The target was a nitrate reductase sequence from Methylobacterium, possibly a single domain of the protein. The site lay across its N-terminal tail, the helical stretch that follows and a neighbouring strand. The binder was an antibody Fv, numbered sequentially along each chain. Nothing here was made or assayed, and all structures and binding effects were computed.

Target sequence: MAFVTLKDWRRRLAANAPHSAALKARLTPMLELGPNDCLSVSEISCGDPDCSDIETVVLVMRAGEQSRAVHIFRALREVDDADLAAACAEERQRRSAQLP

Starting design: VH: QVQLVQSGAEVKKPGSSVKVSCKASGGSISDLTISWVRQAPGQGLEWMGWISLKYDQVNYAQKFQGRVIITADESSNTAYMELNSLKSEDTAVYYCAKYQEEDDDDDDDDEFTGLLIWGQGTMVTVSS VL: DIVLTQTPLSLPVSLGDQASISCRSSQSYVDSDGNTFLHWYLQKPGQSPKLLIYKVSNRASGVPDRFSGSGSGTDFTLKISRVEAEDLGVYFCSQGTGNYRFTFGAGTKLELK

This is the structural model for those sequences.
Amino acid sequence: MAFVTLKDWRRRLAANAPHSAALKARLTPMLELGPNDCLSVSEISCGDPDCSDIETVVLVMRAGEQSRAVHIFRALREVDDADLAAACAEERQRRSAQLP
Amino acid sequence: QVQLVQSGAEVKKPGSSVKVSCKASGGSISDLTISWVRQAPGQGLEWMGWISLKYDQVNYAQKFQGRVIITADESSNTAYMELNSLKSEDTAVYYCAKYQEEDDDDDDDDEFTGLLIWGQGTMVTVSS
Amino acid sequence: DIVLTQTPLSLPVSLGDQASISCRSSQSYVDSDGNTFLHWYLQKPGQSPKLLIYKVSNRASGVPDRFSGSGSGTDFTLKISRVEAEDLGVYFCSQGTGNYRFTFGAGTKLELK
Repeated sequence: MAFVTLKDWRRRLAANAPHSAALKARLTPMLELGPNDCLSVSEISCGDPDCSDIETVVLVMRAGEQSRAVHIFRALREVDDADLAAACAEERQRRSAQLP
Repeated sequence: QVQLVQSGAEVKKPGSSVKVSCKASGGSISDLTISWVRQAPGQGLEWMGWISLKYDQVNYAQKFQGRVIITADESSNTAYMELNSLKSEDTAVYYCAKYQEEDDDDDDDDEFTGLLIWGQGTMVTVSS
Repeated sequence: DIVLTQTPLSLPVSLGDQASISCRSSQSYVDSDGNTFLHWYLQKPGQSPKLLIYKVSNRASGVPDRFSGSGSGTDFTLKISRVEAEDLGVYFCSQGTGNYRFTFGAGTKLELK
């Protein structure tokens, strides 16, 4: 049984870069992030040939706060508006619970 | 030739956090993919995750998802690994290591996922 | 997840002996171009790991020809034709996939009898 080549995974990473940038551009105003805040995006894949689970993890790094990871159970290229809304709701809820 | 120099040893209490730095020289961090690997005393190697600024991506091993934060700062040419909610079992030497660089249009036979250049390691001790 | 099983975990030798270390993967990984990203590292006492063999059988720069790697499918072997004092340490096999993830074997300690 053949697996995806390293070349194909590199192509996936390169193809994901504009989607990562777009995701950050959408989330930044939705989460009201300032110039000292940032987002980090990762795509977690199983890596096994029998596993198709892929998710997007957004790390929200607000200045002066502990960073929080929000999970979107979609491949980065498949993230839609409902996923973004849910991610923002989750971050707001977690942040609200941590603030004094 | 690229070199990776890590920050010094740290002693931490359970429940705290540690942030280890990995400064690159001889090349730009923006062109590198950096992995973090740890080794508990007398134990084997454990892959934690990687960062690539070129691909604007970070990836974490499942075991560390939610506790580890891998970042990089282009202006200081430095990658970072932060591990939160420390436990005694997190006592280990933490390494950064550089993946092989991607060749241009060369044959795939020259590519591999091996960790070519390693930092010197950073001992993190978690004790009461 | 791919699990790598190394045997033996400890390999006592005399200098000049041949040595053979096995790495068995839980699942065959060969990409559609025929590549297998199985690597071998040597970690000498107090040092960082150092790449010895990449993609099953290719020696890294500066690695003596007494080191050879072989194997396919799930069974891989590192051989040292004539052990020297500088070869002592812990040998790890590692298997990468196309997404830059790794797993490592538990290590084989090559030590003097």

Design 1 was heavy-chain Q57Y+E111W. In CDR-H2, Q57 had rested against target L13, while E111 in CDR-H3 had touched target L6 and formed a salt bridge with target R10. Within the binder, the change greatly decreased predicted affinity. No reliable pose emerged. Tryptophan cannot supply the charge that paired with the arginine, and either new ring may have crowded the helix.

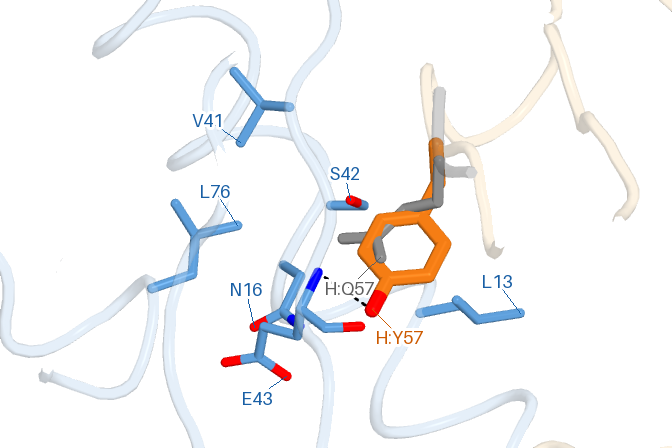
Heavy-chain Q57Y near target L13, V41 and S42, with the old side chain gray, the new one orange and target residues blue. The close-ups each come from a single predicted structure, whose polar contacts are dashed; only those that persist from model to model count as bonds in the text.

Design 2 combined heavy-chain D56L+F112Y with light-chain G98R. D56 had hydrogen-bonded to target S20 and paired with target K24. F112 had grazed target L6, and G98 target L6 and W9. It seemed that this set, placed in the starting design, was highly unfavorable to predicted binding. The model could not place the binder with confidence. Leucine offers neither the charge nor the side-chain hydrogen bonds of aspartate, though the other substitutions may have contributed.

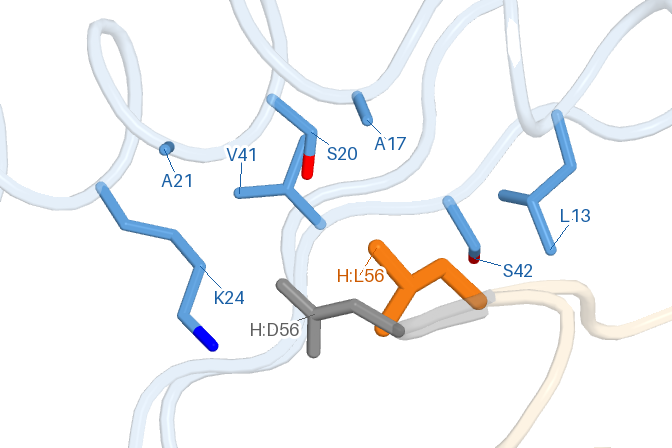
Heavy-chain D56L near target S20, A21 and K24.

Design 3 joined heavy-chain Q57Y+E111W to light-chain F37Y. The heavy-chain residues had met target L13, L6 and R10, and F37 in CDR-L1 had lain against target L6. With these substitutions, the binder was expected to bind far less avidly than the starting design. Its pose was again unresolved. The added hydroxyl did not rescue the heavy-chain pair, and its own effect remained unknown.

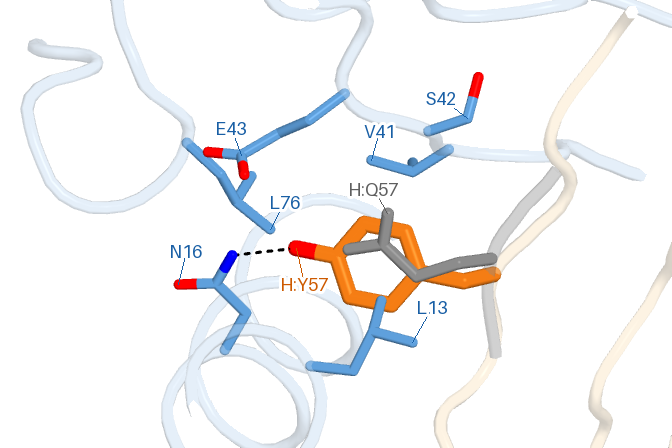
Heavy-chain Q57Y near target L13, N16 and E43.

Design 4 combined heavy-chain V58A+D108Y with light-chain D31N. The backbone of V58 had hydrogen-bonded to target V41 and S42, D108 had no lasting contact, and D31 had touched target T5. Relative to the starting design, predicted binding improved, and all three substitutions were carried forward. A58 kept the bond to target S42, Y108 still had no steady partner, and N31 only brushed target F3 and V4. Heavy-chain W50 gained target W9, while heavy-chain I69 lost target L59. These contacts did not show which substitution mattered.

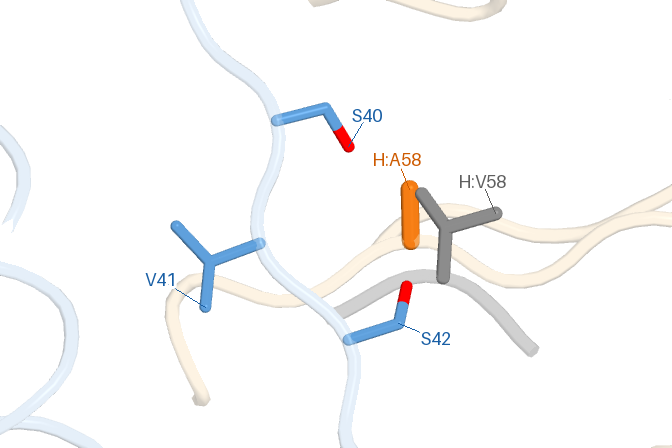
Heavy-chain V58A beside target S40, V41 and S42.

Design 5 was the reversion heavy-chain A58V, at a residue whose backbone had bonded to target S42. The change sharply decreased predicted affinity relative to design 4, the best design so far. No dependable pose was found. This isolated alanine as important in that background, perhaps because a small side chain lets the loop settle against the target strand more easily than branched valine does.

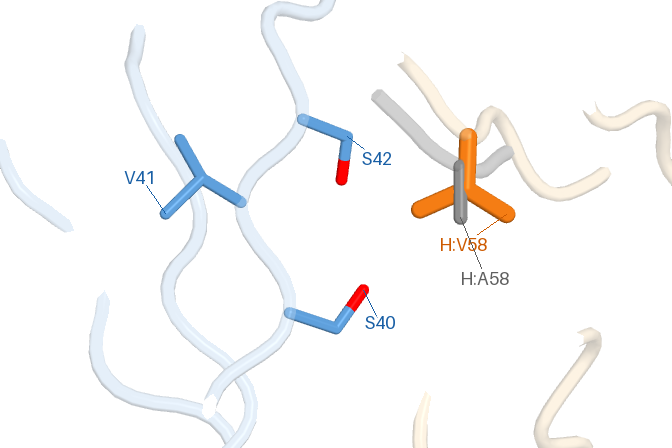
Heavy-chain A58V beside target S40, V41 and S42.

Design 6 was heavy-chain F112E, at a CDR-H3 residue that had only skimmed target L6. Placed in the best design so far, it seemed strongly unfavorable to modelled binding. The complex was left without a clear arrangement. So light a contact hardly explained this, but the ring may have supported a loop already crowded with acidic residues.

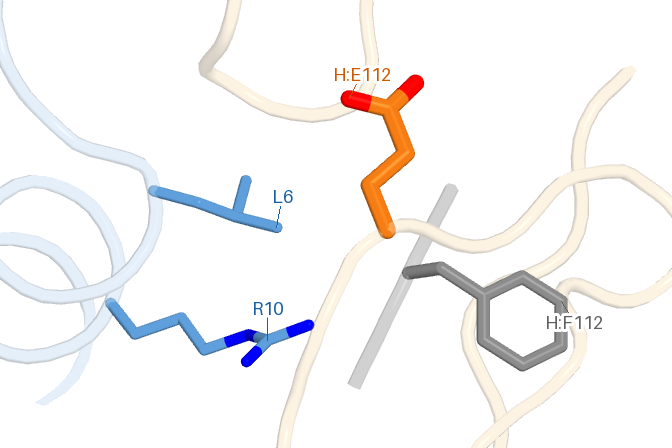
Heavy-chain F112E near target L6 and R10.

Design 7 was light-chain N99F in CDR-L3, where asparagine had rested on target W9. With N99F, the binder was predicted to bind more avidly, and this became the best design so far. The phenylalanine covered target T5, L6 and W9. Heavy-chain D56 also gained target A17 and heavy-chain A58 bonded to target S40, although light-chain S32 lost its backbone bond to target F3. An aromatic ring probably suited this largely nonpolar patch better than a small amide.

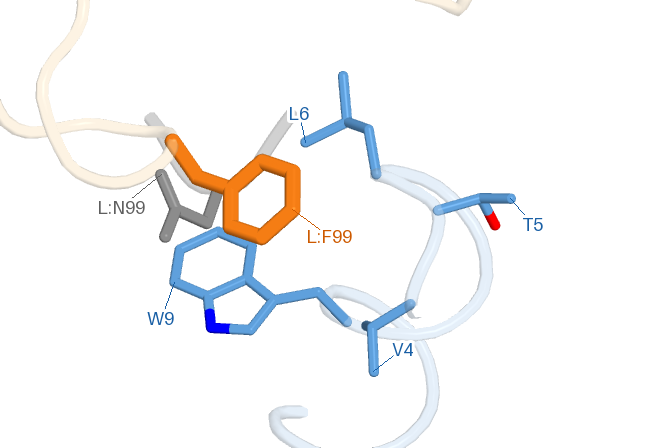
Light-chain N99F among target V4, T5, L6 and W9.

Design 8 was light-chain F99L+Y100N. F99 had covered target T5, L6 and W9, and Y100 had lain against target W9 and hydrogen-bonded to target R10. Relative to design 7, predicted binding deteriorated greatly. The binder shifted, leaving L99 on target W9 alone and N100 on target I44, while heavy-chain D56 lost contacts with target A17 and S20. Removing both rings probably loosened the hold on the helix.

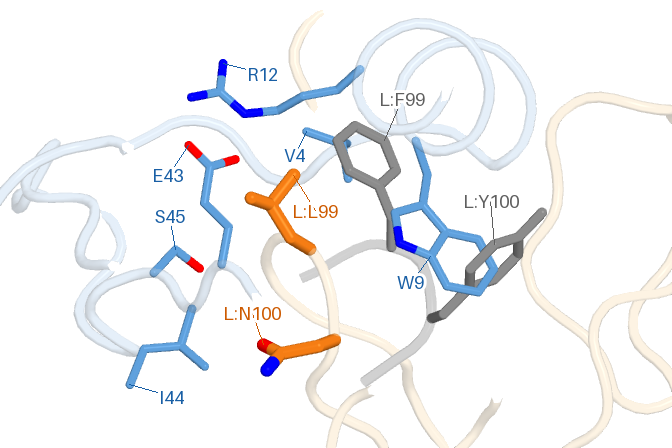
Light-chain F99L+Y100N near target W9, E43 and I44, with the old binder laid onto the new pose.

Design 9 combined heavy-chain Y55D+D56G with light-chain F99L. Y55 had lain along target R10, L13 and A14, D56 had bonded to target S20, A21 and K24, and F99 had covered target T5, L6 and W9. Together, the changes greatly decreased computed affinity. No convincing pose remained. Loss of the salt bridge to target K24 was one plausible cause, but could not be separated from the other changes.

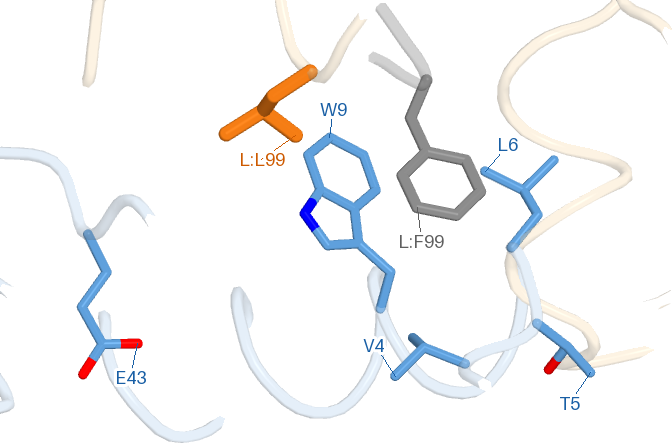
Light-chain F99L near target T5, L6 and W9, laid onto the earlier design's pose.

Design 10 was heavy-chain E111L. In the best design so far, the glutamate had leaned on target L6. The substitution seemed highly unfavorable to predicted binding, and no trustworthy pose resulted. Leucine might have looked a natural partner for another leucine, but target K7 and R10 lay close by. The acid probably complemented their positive charge, which would also fit the tryptophan variants.

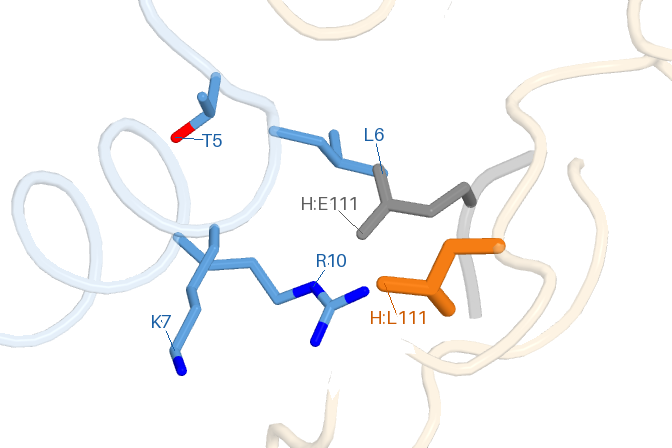
Heavy-chain E111L near target L6, K7 and R10.

Design 11 combined heavy-chain Y55M+E102Q with light-chain F99L. Y55 had touched target R10, L13 and A14, E102 had grazed target K7 and R10, and F99 had covered target T5, L6 and W9. With this set, the binder was expected to bind much less avidly. Its placement was uncertain. Neutralizing an acid near basic residues may have hurt, as may losing the light-chain ring.

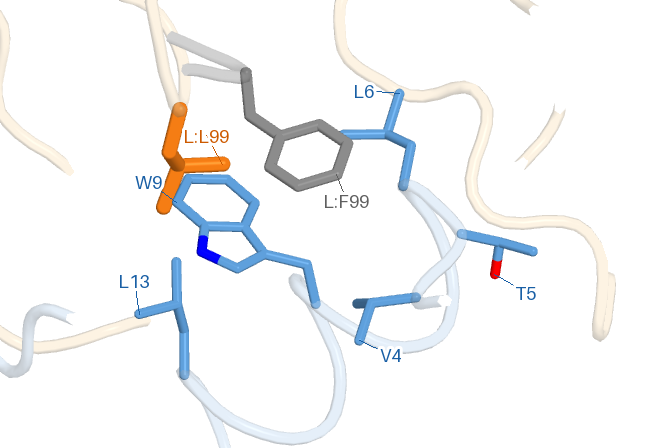
Light-chain F99L near target V4, L6 and W9, laid onto the earlier design's pose.

Design 12 was heavy-chain E101V+F112L. Both residues had brushed target R10, and F112 also target L6. Relative to the best design so far, modelled binding deteriorated steeply, with no settled pose. The faint contacts explained little. As in design 6, CDR-H3 may have needed its phenylalanine for shape, though the lost charge could also have mattered.

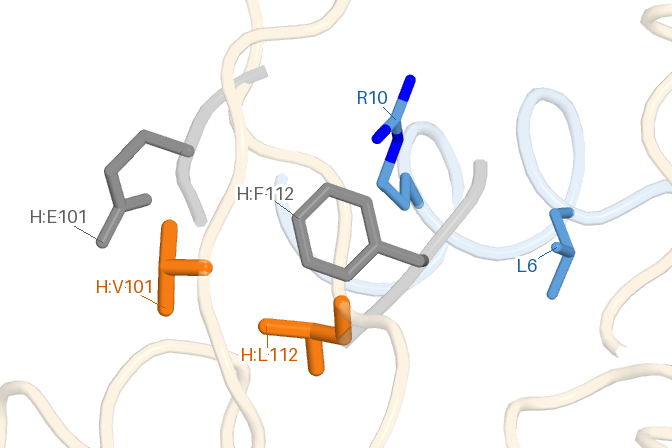
Heavy-chain E101V+F112L near target L6 and R10.

Design 13 combined heavy-chain D110P+T113V with light-chain F99P. D110 had no regular partner, T113 had rested on target L6, and F99 had covered target T5, L6 and W9. The changes decreased predicted affinity, and the pose moved. V113 stayed on target L6, P110 just reached it, and P99 met target F3 and W9. Proline offers less surface than phenylalanine and restricts the backbone, so either proline may have spoiled the fit.

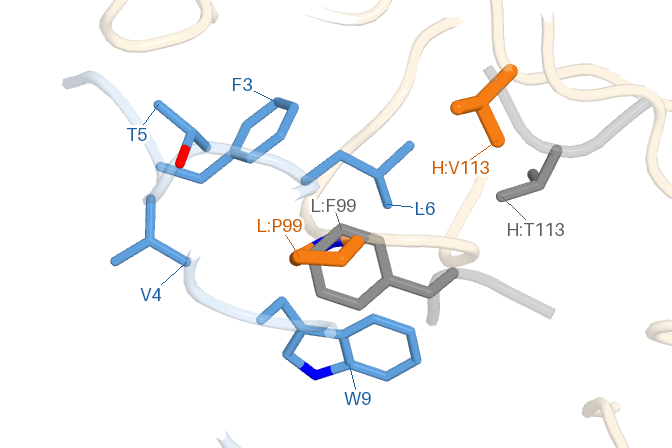
Light-chain F99P and heavy-chain T113V near target F3, L6 and W9.

Design 14 paired heavy-chain Y55G with light-chain S32T. Y55 had lain along target R10, L13 and A14, and S32 in CDR-L1 against target F3. Placed in design 7, the pair seemed favorable to predicted binding, and it became the best design so far. G55 barely met the helix, but heavy-chain W50 and Q57 gained target L13, and Q57 also reached target V41. T32 hydrogen-bonded to the backbone of target F3, while light-chain F99 left target T5 and L6. Removing the tyrosine may have let CDR-H2 sit closer, although neither substitution was tried alone.

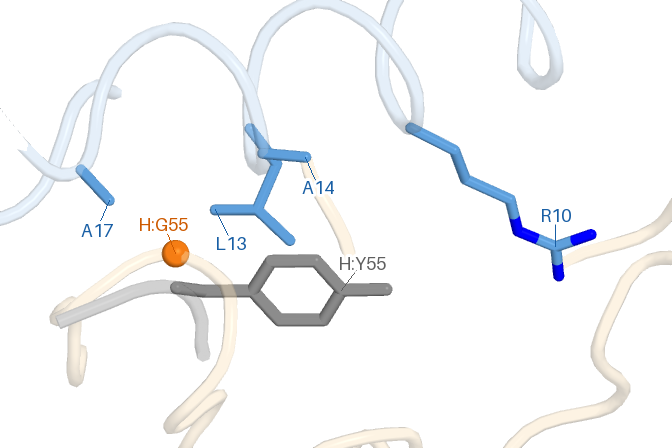
Heavy-chain Y55G near target R10, L13, A14 and A17.

Design 15 retried heavy-chain A58V, now that the alanine backbone bonded to target S40, V41 and S42. With valine, the binder was predicted to bind far less avidly than design 14. The bonds to target V41 and S42 survived, but the one to S40 did not. Heavy-chain Q57 lost its packing on the strand, and heavy-chain N59 traded target S42 for the backbone of target E43. Despite new contacts with target W9 elsewhere, the extra bulk again appeared to disturb the fit along the strand.

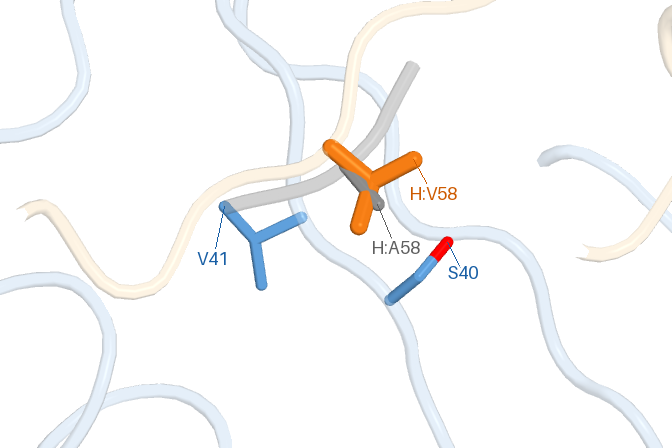
Heavy-chain A58V beside target S40 and V41.

Design 16 was light-chain F99L alone. By this stage the phenylalanine lay among target V4, W9, I44, S45 and I54. Relative to the best design so far, predicted binding deteriorated. Leucine held only target W9, and heavy-chain T113 lost target L6. Being nonpolar was apparently not enough, since the broader ring could span the tail, helix and strands.

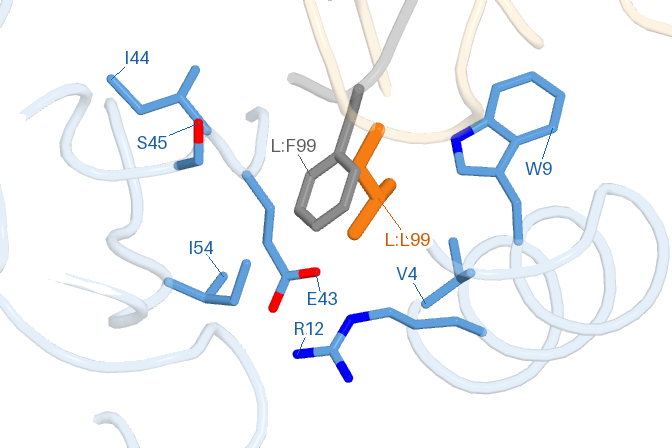
Light-chain F99L among target V4, W9, I44, S45 and I54.

Design 17 was heavy-chain W50Y+D56Q. W50 had covered target W9 and L13, while D56 had touched target A17, hydrogen-bonded to target S20 and A21, and paired with target K24. The change greatly decreased predicted affinity, and no credible pose was obtained. Glutamine can hydrogen-bond but cannot form the salt bridge, and tyrosine offers less surface than tryptophan. Either could have been responsible.

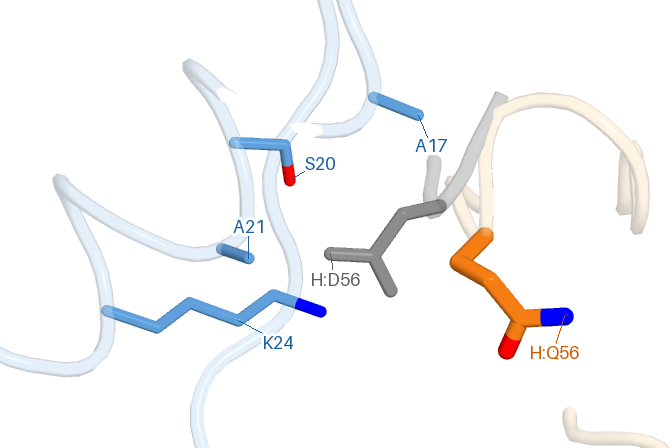
Heavy-chain D56Q near target A17, S20, A21 and K24, laid onto the earlier design's pose.

Design 14 was the best overall, carrying heavy-chain Y55G+V58A+D108Y and light-chain D31N+S32T+N99F. It was predicted to bind far better than the starting design, though its modelled interface was only moderately confident.

Final design: VH: QVQLVQSGAEVKKPGSSVKVSCKASGGSISDLTISWVRQAPGQGLEWMGWISLKGDQANYAQKFQGRVIITADESSNTAYMELNSLKSEDTAVYYCAKYQEEDDDDDYDDEFTGLLIWGQGTMVTVSS VL: DIVLTQTPLSLPVSLGDQASISCRSSQSYVNTDGNTFLHWYLQKPGQSPKLLIYKVSNRASGVPDRFSGSGSGTDFTLKISRVEAEDLGVYFCSQGTGFYRFTFGAGTKLELK

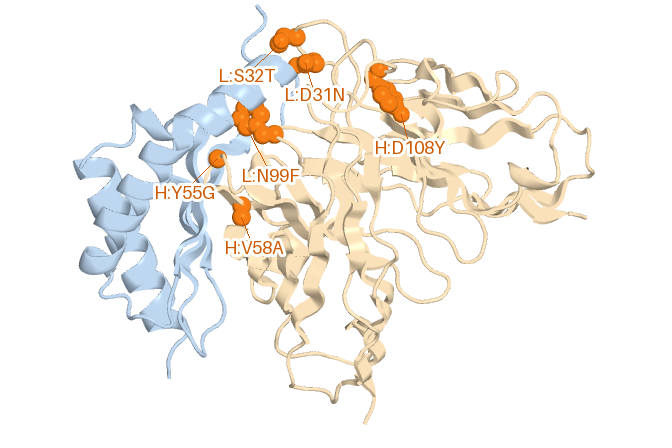
The final complex, with the target pale blue, the binder pale orange and side chains that differ from the start as orange spheres.

For this target, the predictions favored aromatic cover around target W9 and L13, supplied by light-chain F99 and Y100 and heavy-chain W50. Only position 99 was tested alone, and there phenylalanine outdid both asparagine and leucine. Along target S40 to S42, they favored backbone hydrogen bonds from a small residue, alanine at heavy-chain 58. They also favored acids facing the target's basic residues: heavy-chain E111 at target R10 and, with evidence only from combined substitutions, heavy-chain E102 at target K7 and heavy-chain D56 at target K24. Heavy-chain G55 and light-chain T32 were favored as a pair. The changes they argued against were valine at heavy-chain 58, a smaller side chain at light-chain 99, nonpolar replacements for those acids, and loss of heavy-chain F112, which appeared to matter despite hardly touching the target.